A tyrosine on one of the helices is the landmark of this site on the Defective in cullin neddylation protein from Penicillium (the sequence may be a single domain of it). Leucines and other nonpolar side chains lie nearby, along with a glutamine and a few charged residues. The binder is a 119-residue nanobody. No one has measured binding here: the structures and the outcomes alike come from computational prediction.

Target sequence: MQAHAKLLRERIPQDPSLFRRVYRYAFPLSRMQGQRNLQFEIAAEQWRLFFTTDHGGVAWNTATTPWLDWWIEFLEERGKKPVNKDLWEQVEVFMRKSLEDEEMGWWSPDGAWPGALDDFVAWVQAKRGKESEMEVE

Starting nanobody: QVKLQESGGGLVQPGGSLRLSCASSVPVSSFFYMGWYRQAPGKQRELVAGIFFYGFTLYADSVKGRFTISRDDAKNTVFLQMNSLTTEDTAVYYCNAKEVTPSGLDSYWGQGTQVTVSS

A model of the two together, with the target as the first chain:
């Protein structure tokens, strides 16, 4: 009698509002006792589960942009800082918008993004510029 | 009605092992999250280990490397394997499950099972 058991993992990738609720519930459940923020390693493991299809998530890496891999790489270069609630929530919003328009036409420096995501946009733009220079040569 | 029943507690010597079970009246794969919590006398209930529906596990620092949470969907059971026990692990251990509903996140608790590590 397994019918109920398969629905959540199968439903989440099909229903963005359910994904968001589940994603947001995961933050307080993943915090270590007495801490307000997620440890980087916990957040990274959770992002790899939520943003790939292997276990019922939604793929963030695309054929043109390895968004998830780049996000993790960026955060590692930034010093693996703890992840606060606002950043956790806004990464899912950012992921959705980046999949709709990978050139980031929806982003502006005047937007209300957490600073880490503004810095990530600049990092992505710089990485794309370097890759374009390498291809020409 | 969701019912959770813990078992496997008891008296054990320091350095010993125990395996706790939490049997569920509904499929465990229907829960968003299941966790083991413990409460020692005079202390607040604390997380020991958790497992999410997609298989991600997390542990309190005090039990990392010694305890393992696992889920068996066919048996409708979540387990806690506890190795290298110390007297600091003495507590009542509770099973928790959380279910996503239209109105929010429902939480269910078992009655608890006593673990005593005597030196």
């Amino acid at each position: 009698m397994q019918a109920h058991a398969k629905l959540l993992r199968e439903r989440i990738p099909q229903d963005p509002s359910l994904f968001r609720r589940v994603y947001r519930y995961a933050f307080p459940l993943s915090r270590m006792q007495g801490q307000r923020n997620l440890q980087f390693e916990i957040a990274a493991e959770q992002w790899r589960l939520f943003f790939t299809t292997d276990h019922g998530g939604v793929a963030w890496n695309t054929a043109t942009t390895p968004w998830l891999d780049w996000w993790i790489e960026f955060l590692e270069e930034r010093g693996k800082k703890p992840v606060n609630k606002d950043l956790w929530e806004q990464v899912e919003v950012f992921m959705r918008k980046s999949l709709e328009d990978e050139e980031m036409g929806w982003w502006s420096p005047d937007g209300a993004w957490p600073g880490a995501l503004d810095d990530f946009v600049a990092w992505v733009q710089a990485k794309r510029g370097k890759e374009s220079e390498m291809e020409v040569e | 009605q969701v019912k959770l029943q813990e078992s496997g507690g008891g008296l054990v010597q320091p350095g010993g092992s125990l395996r706790l079970s939490c049997a569920s009246s509904v499929p465990v794969s229907s829960f968003f999250y299941m966790g083991w919590y413990r409460q020692a006398p005079g202390k607040q209930r604390e997380l020991v280990a958790g497992i999410f529906f997609y298989g991600f596990t997390l542990y309190a620092d005090s039990v990392k490397g010694r305890f393992t949470i696992s889920r068996d969907d066919a048996k409708n059971t979540v387990f806690l394997q506890m190795n290298s026990l110390t007297t600091e692990d003495t507590a009542v251990y509770y099973c928790n499950a959380k279910e996503v509903t239209p109105s929010g996140l429902d939480s269910y608790w078992g009655q608890g099972t006593q673990v005593t590590v005597s030196s």

Residues are numbered sequentially along each chain, without an antibody numbering scheme. At the start, the binder's Phe32 in CDR1 lies against target Leu8, Val22, Tyr25, Ala26 and Leu29. CDR2 presents a run of aromatic side chains at positions 52, 53, 54 and 56, and CDR3 reaches target Arg21, Tyr25 and Leu29. In each round a script makes substitutions in the template, the best design so far, and the result is compared with that template.

## Round 1: position 52

The CDR2 substitution p.Phe52Val is predicted to weaken binding greatly. The phenyl ring rests on target Ala26 and Leu29, whereas valine makes no lasting contact, and the binder's Thr101 also loses its backbone hydrogen bond to target Arg21. Valine is nonpolar but probably too short to reach the helix. The starting design remains the template.

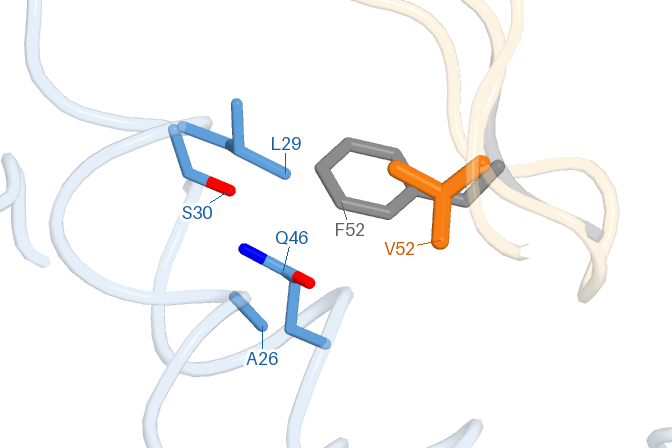
The binder substitution p.Phe52Val near target Ala26, Leu29, Ser30 and Gln46, with the old side chain in gray, the new one in orange and target residues in blue. Each close-up shows one of several predicted models, with close polar atoms joined by dashes; some don't hold up in repeat predictions, and the text doesn't count them.

## Round 2: positions 29, 33 and 54

With p.Ser29Leu and p.Tyr33Lys in CDR1 and p.Tyr54His in CDR2, predicted affinity increases. Serine had no stable partner, but the binder's new Leu29 meets target Leu7 and forms a backbone-to-backbone hydrogen bond with target Leu8. Lys33 still lies against target Leu29 and adds a hydrogen bond to its backbone. His54 keeps the tyrosine's hydrogen bond to target Gln46 and its contacts with Leu49 and Phe50. The new backbone bonds may anchor CDR1, though no single substitution can be credited. All three enter the template.

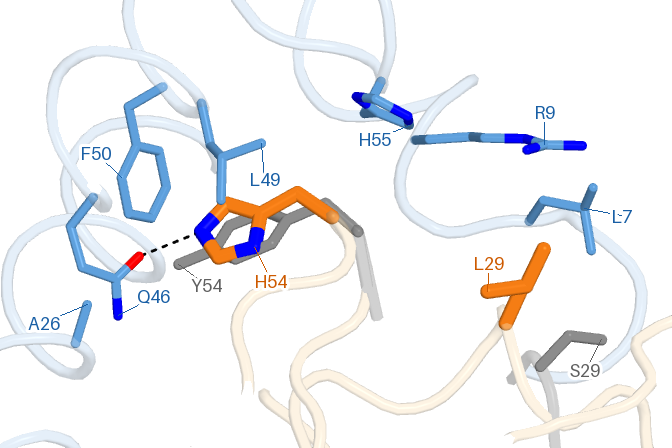
The substitutions p.Tyr54His and p.Ser29Leu, with target Leu7, Arg9, Gln46, Leu49 and Phe50.

## Round 3: position 98

In CDR3, p.Lys98Asn is expected to hurt. Lysine leans on target Leu29, while asparagine has no consistent contact, and the binder's Val100 and Leu58 lose touch with target Tyr25 and Met32, respectively. Lysine's long hydrocarbon stem probably supplies a nonpolar surface that the shorter amide cannot. Lys98 stays.

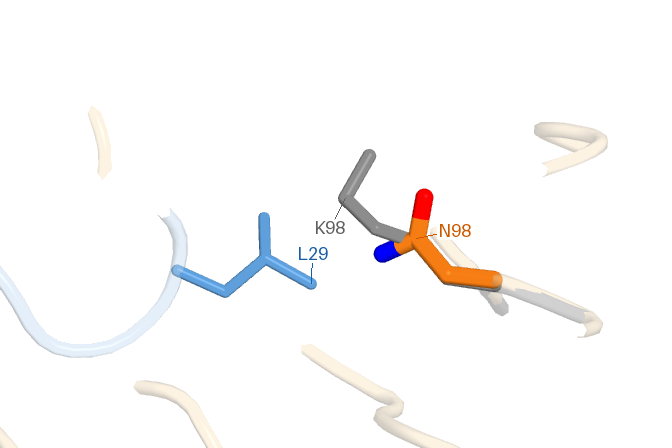
The substitution p.Lys98Asn beside target Leu29.

## Round 4: positions 29, 32 and 100

Together, p.Leu29Phe, p.Phe32Asn and p.Val100Ile are predicted to be very harmful. The pose shifts, and Phe29 meets target Arg9, giving up the Leu7 contact and the backbone bond to Leu8. Asn32 only grazes target Val22 where phenylalanine covered a broad nonpolar patch, and Ile100 keeps target Val22 and Tyr25 but loses Arg21. The shift also puts the binder's Asp73 near the like-charged target Glu10. A polar amide on that patch is a plausible cause, but the effects cannot be separated. The template is unchanged.

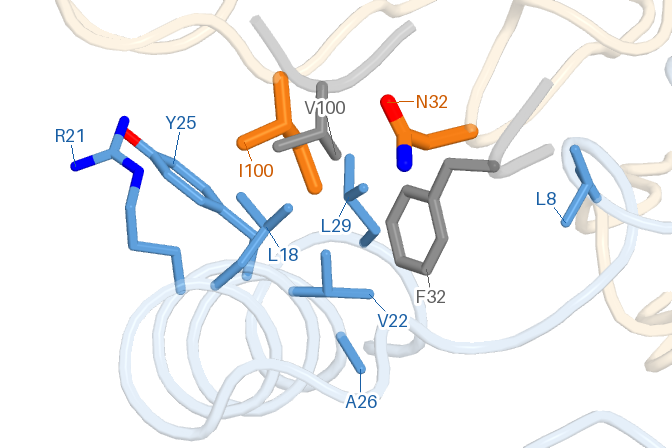
The substitutions p.Val100Ile and p.Phe32Asn, with target Leu8, Arg21, Val22, Tyr25 and Leu29.

## Round 5: positions 26, 52 and 55

Predicted affinity decreases sharply with p.Val26Lys, p.Phe52Tyr and p.Gly55Val. In the template, Val26 touches target His4, Phe52 lies on target Leu29 and Ser30, and Gly55 has no regular partner. The variant cannot be placed reliably on the target, so there are no new contacts to explain the result. An added hydroxyl may fit poorly at 52, or valine may strain a turn that needs glycine. None is kept.

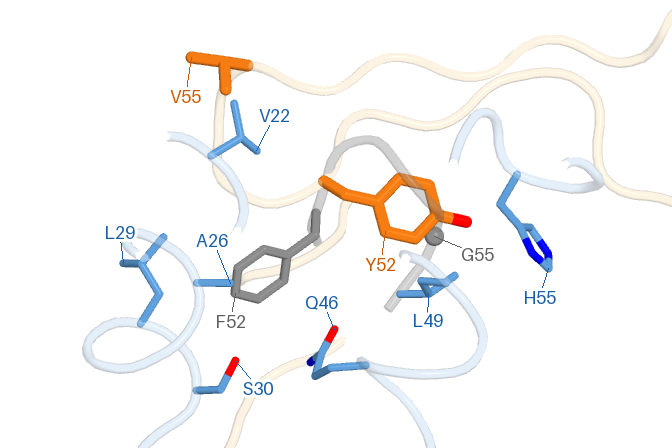
The substitutions p.Phe52Tyr and p.Gly55Val, with target Ala26, Leu29, Ser30, Gln46 and Leu49.

## Round 6: position 54

On its own, p.His54Arg is predicted to be strongly deleterious. Arginine still touches target Leu49 and Phe50 and reaches on to hydrogen-bond with the backbone of target His55 and Gly56. However, the bond to target Gln46 disappears, as does the contact between the binder's Phe53 and target Phe50. The long side chain seems to overshoot, and its new bonds do not compensate. His54 is retained.

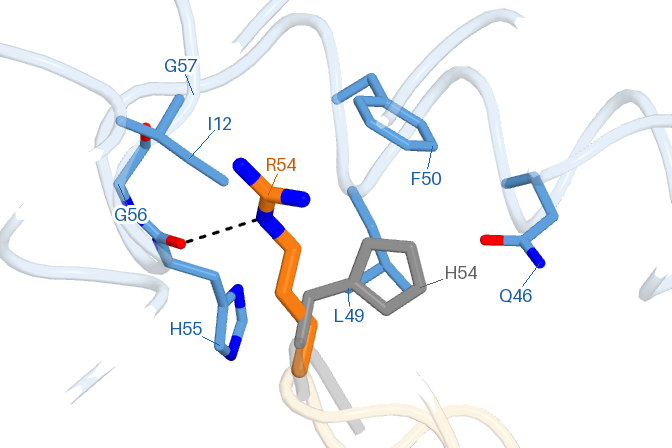
The substitution p.His54Arg, with target Gln46, Leu49, Phe50, His55 and Gly56.

## Round 7: position 54

The substitution p.His54Ser is predicted to weaken binding. Serine keeps the contact with target Leu49 but loses both Phe50 and the hydrogen bond to Gln46. It is probably too small to do both of histidine's jobs, bonding to the amide and covering the nonpolar surface beside it. The template keeps histidine.

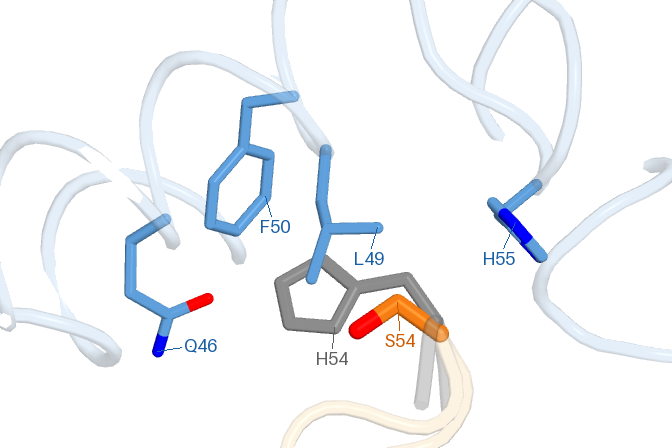
The substitution p.His54Ser, with target Gln46, Leu49, Phe50 and His55.

## Round 8: positions 53, 55 and 105

The combination of p.Phe53Tyr, p.Gly55Ala and p.Leu105Tyr is expected to hurt badly. Phe53 sits among target Leu8, Arg9, Ile12, Val22 and Phe50, but Tyr53 turns up on a different surface, against target Arg78 and Trp123. Tyr105 likewise leaves target Tyr25 and Leu29 for Gly115, and Ala55, like glycine, has no steady partner. The nanobody has evidently left its site. A hydroxyl in the largely nonpolar pocket around position 53 could be responsible, as could either other change. All three are dropped.

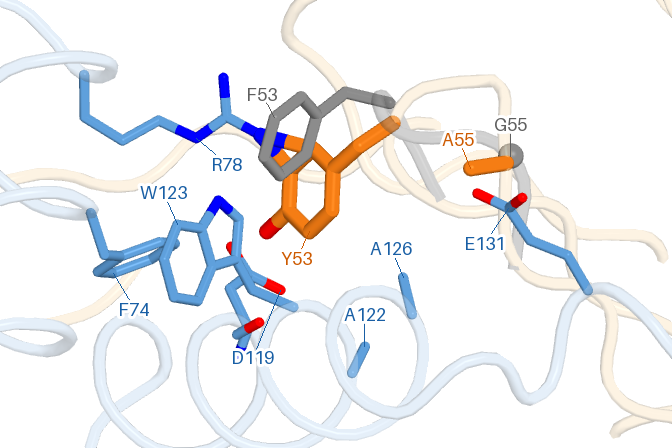
The substitutions p.Phe53Tyr and p.Gly55Ala, with the old binder laid onto the new pose near target Phe74, Arg78, Asp119 and Trp123.

## Round 9: positions 29 and 52

Pairing p.Leu29Asp with p.Phe52Ala lowers predicted affinity steeply. Asp29 still touches target Leu7 but lacks the backbone bond to Leu8. Ala52 falls out of contact, and the binder's Lys33 and Leu105 no longer rest on target Leu29. This resembles the effect of valine at 52, although a charge beside target Leu7 may add to it. The template stands.

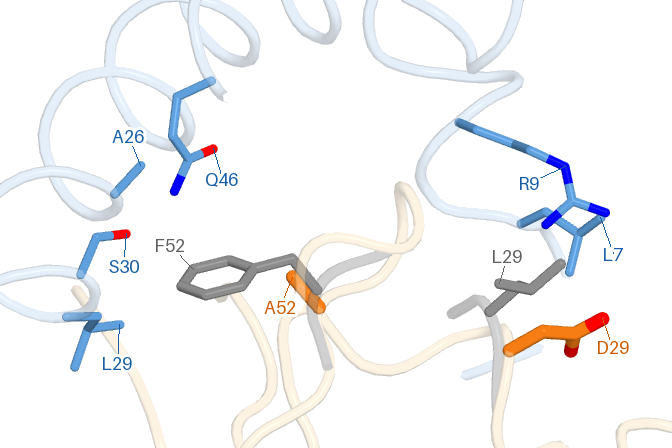
The substitutions p.Leu29Asp and p.Phe52Ala, with target Leu7, Arg9, Ala26, Leu29 and Ser30.

## Round 10: position 105

In CDR3, p.Leu105Gly is predicted to be highly harmful. Leucine covers target Tyr25 and Leu29, and with glycine no dependable pose emerges. Removing the side chain probably costs that nonpolar contact and may also loosen the loop. Leu105 remains.

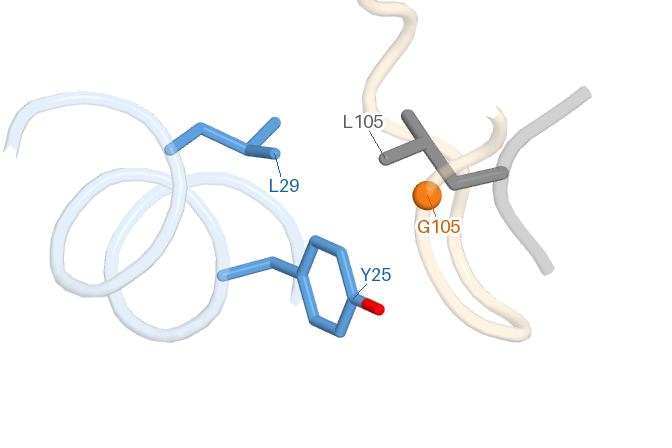
The substitution p.Leu105Gly, with target Tyr25 and Leu29.

## Round 11: positions 56 and 102

The substitutions p.Phe56Leu and p.Pro102Glu are predicted to strengthen binding. Leu56 keeps target Glu45 and Gln46 and trades Ile42 for Leu49. The binder's Leu58 takes over target Ile42, and His54 gains contact with target His55. Glu102, like proline, only skims target Arg21, so although the charges are complementary there is no clear salt bridge. The smaller residue at 56 may let CDR2 settle better, but neither change is tested alone. Both are carried forward.

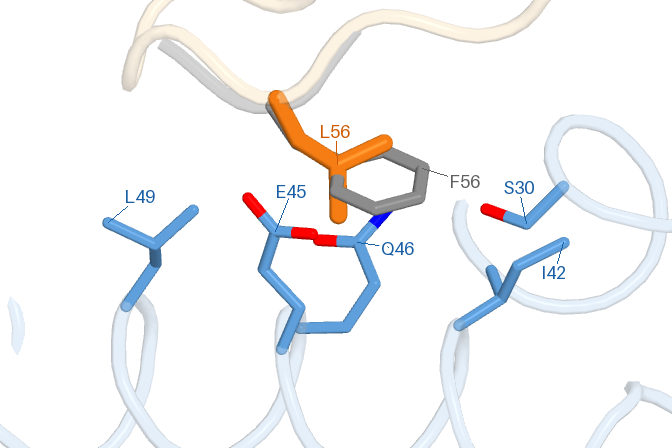
The substitution p.Phe56Leu, with target Ser30, Ile42, Glu45, Gln46 and Leu49.

## Round 12: positions 52, 56 and 104

With p.Phe52Leu, p.Leu56Phe and p.Gly104Asn, binding is predicted to weaken markedly. Leu52 only brushes target Ala26, Leu29, Ser30 and Gln46. The restored Phe56 takes back target Ile42 and loses Leu49, and the contacts that His54 and Leu58 gained in round 11 vanish. Asn104 is as marginal to target Tyr25 as glycine was. Leucine appears a poor stand-in for the ring at 52, though the reversal at 56 may contribute. The template does not change.

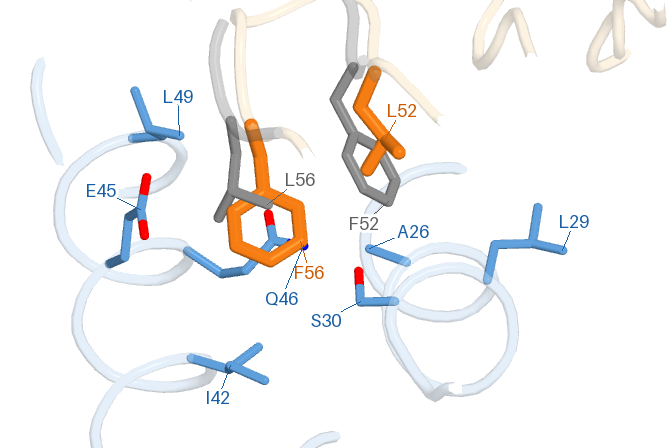
The substitutions p.Leu56Phe and p.Phe52Leu, with target Ala26, Leu29, Ser30, Ile42, Gln46 and Leu49.

## Round 13: position 32

In CDR1, p.Phe32Leu is predicted to be beneficial. Leucine holds on to target Tyr25 and Leu29 but gives up Leu8, Val22 and Ala26, while the binder's Phe52 regains target Ala26. A smaller nonpolar side chain may leave that neighboring ring more room to seat itself. The reach of one residue is thus an unreliable guide to the whole interface. Leu32 joins the template.

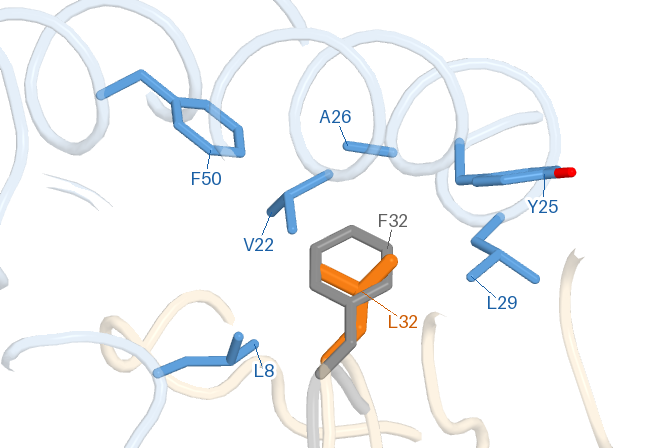
The substitution p.Phe32Leu, with target Leu8, Val22, Tyr25, Ala26 and Leu29.

## Round 14: positions 32, 54 and 102

Predicted affinity decreases with p.Leu32Phe, p.His54Asn and p.Glu102Arg. Phe32 recovers its broad footprint, and Phe52 again loses target Ala26, consistent with the two rings competing for space. Asn54 preserves the hydrogen bond to target Gln46 and the Leu49 contact, but loses Phe50 and His55. Arg102 has no lasting contact where glutamate was just within reach of target Arg21. Any of the three could contribute, and none is adopted.

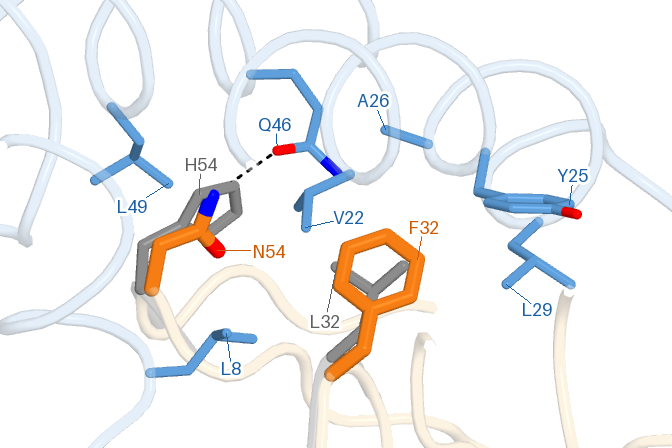
The substitutions p.Leu32Phe and p.His54Asn, with target Val22, Tyr25, Ala26, Leu29, Gln46 and Leu49.

## Round 15: positions 59 and 101

The pair p.Tyr59Phe and p.Thr101Val is predicted to be roughly neutral. Either ring at 59 scarcely reaches target Met32. Val101 makes a backbone hydrogen bond to target Arg21, which threonine only grazes, but this brings no evident gain. Both positions lie at the rim, where the lost hydroxyls seem to matter little. The template is left as it is.

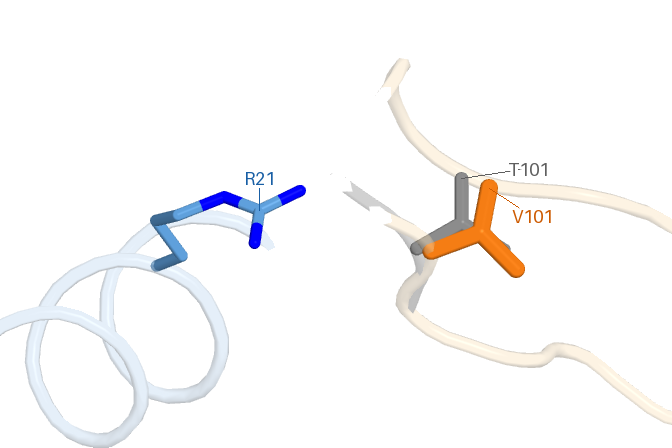
The substitution p.Thr101Val beside target Arg21.

## Round 16: positions 52, 54 and 58

Within CDR2, p.Phe52Gln, p.His54Phe and p.Leu58Phe are expected to hurt severely. Gln52 hydrogen-bonds to target Ser30 but abandons Ala26 and Leu29. Phe54 covers target Leu49, Phe50 and His55, yet its ring cannot hydrogen-bond to Gln46. Phe58 keeps target Ser30 and loses Ile42. A polar residue now stands where nonpolar cover seems needed, and the reverse holds at 54, though the shares of the loss are unknown. The variant is set aside.

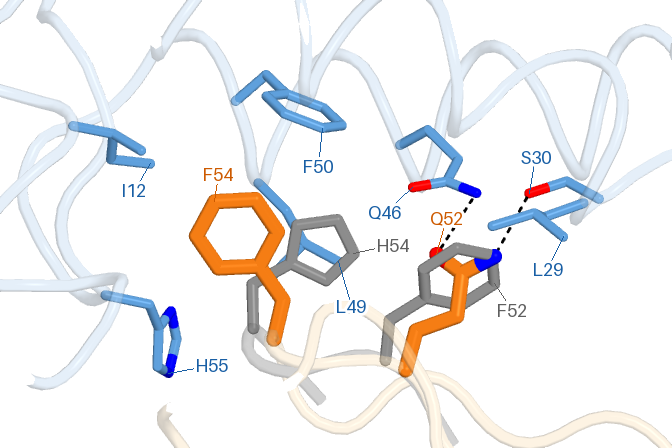
The substitutions p.His54Phe and p.Phe52Gln, with target Leu29, Ser30, Gln46, Leu49, Phe50 and His55.

## Round 17: positions 32, 52 and 102

The set p.Leu32Ile, p.Phe52Lys and p.Glu102Pro is predicted to be strongly deleterious. Ile32 keeps target Leu29 but moves from Tyr25 to Leu8 and Val22, and Pro102 stays at the fringe of target Arg21. Lys52 exchanges the ring's nonpolar contacts for hydrogen bonds to target Ser30 and Gln46, while the binder's His54 loses its bonds to target Gln46 and His55. Lysine may be displacing histidine from Gln46, though its effect is not isolated. The template is retained.

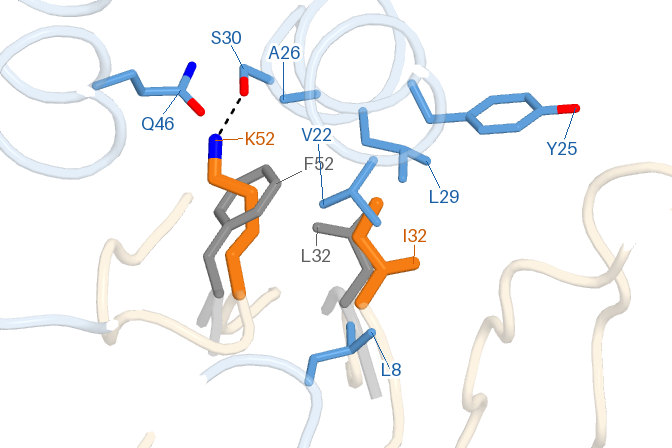
The substitutions p.Leu32Ile and p.Phe52Lys, with target Leu8, Val22, Tyr25, Leu29, Ser30 and Gln46.

## The resulting design and what the target favors

The best design is the template from round 13, carrying p.Ser29Leu, p.Phe32Leu, p.Tyr33Lys, p.Tyr54His, p.Phe56Leu and p.Pro102Glu. It is predicted to bind far better than the starting nanobody, with a confidently modelled interface.

Final nanobody: QVKLQESGGGLVQPGGSLRLSCASSVPVLSFLKMGWYRQAPGKQRELVAGIFFHGLTLYADSVKGRFTISRDDAKNTVFLQMNSLTTEDTAVYYCNAKEVTESGLDSYWGQGTQVTVSS

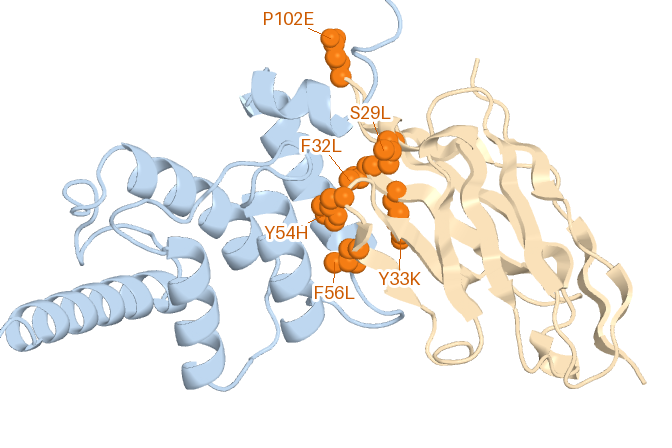
The whole final complex, with the target in pale blue, the binder in pale orange and the side chains that differ from the start as orange spheres.

The predictions favor nonpolar cover over target Tyr25, Ala26 and Leu29. On the binder this comes from phenylalanine at 52, leucine at 32 and 105, and the long stem of Lys98. Every variant that replaces Phe52 fares far worse, although only valine is tested alone. Next to it, Phe53 fills the pocket formed by target Leu8, Ile12, Val22 and Phe50.

At binder position 54, the predictions favor a compact polar ring that can bond to target Gln46 while lying on Leu49 and Phe50, as histidine does. The binder's Leu29 and Lys33, with their hydrogen bonds to the target backbone, and Leu56, beside target Gln46 and Leu49, are also part of the favored design, though each arrives with other substitutions. Binder positions 59 and 101 appear more tolerant.

The predictions argue against shortening the binder's side chains at 52, 98 or 105, against a long or very small residue at 54, and against giving up nonpolar contact at 52 for new hydrogen bonds. Bulk is no advantage in itself: at 32, leucine is favored over phenylalanine, apparently because it leaves room for its neighbor.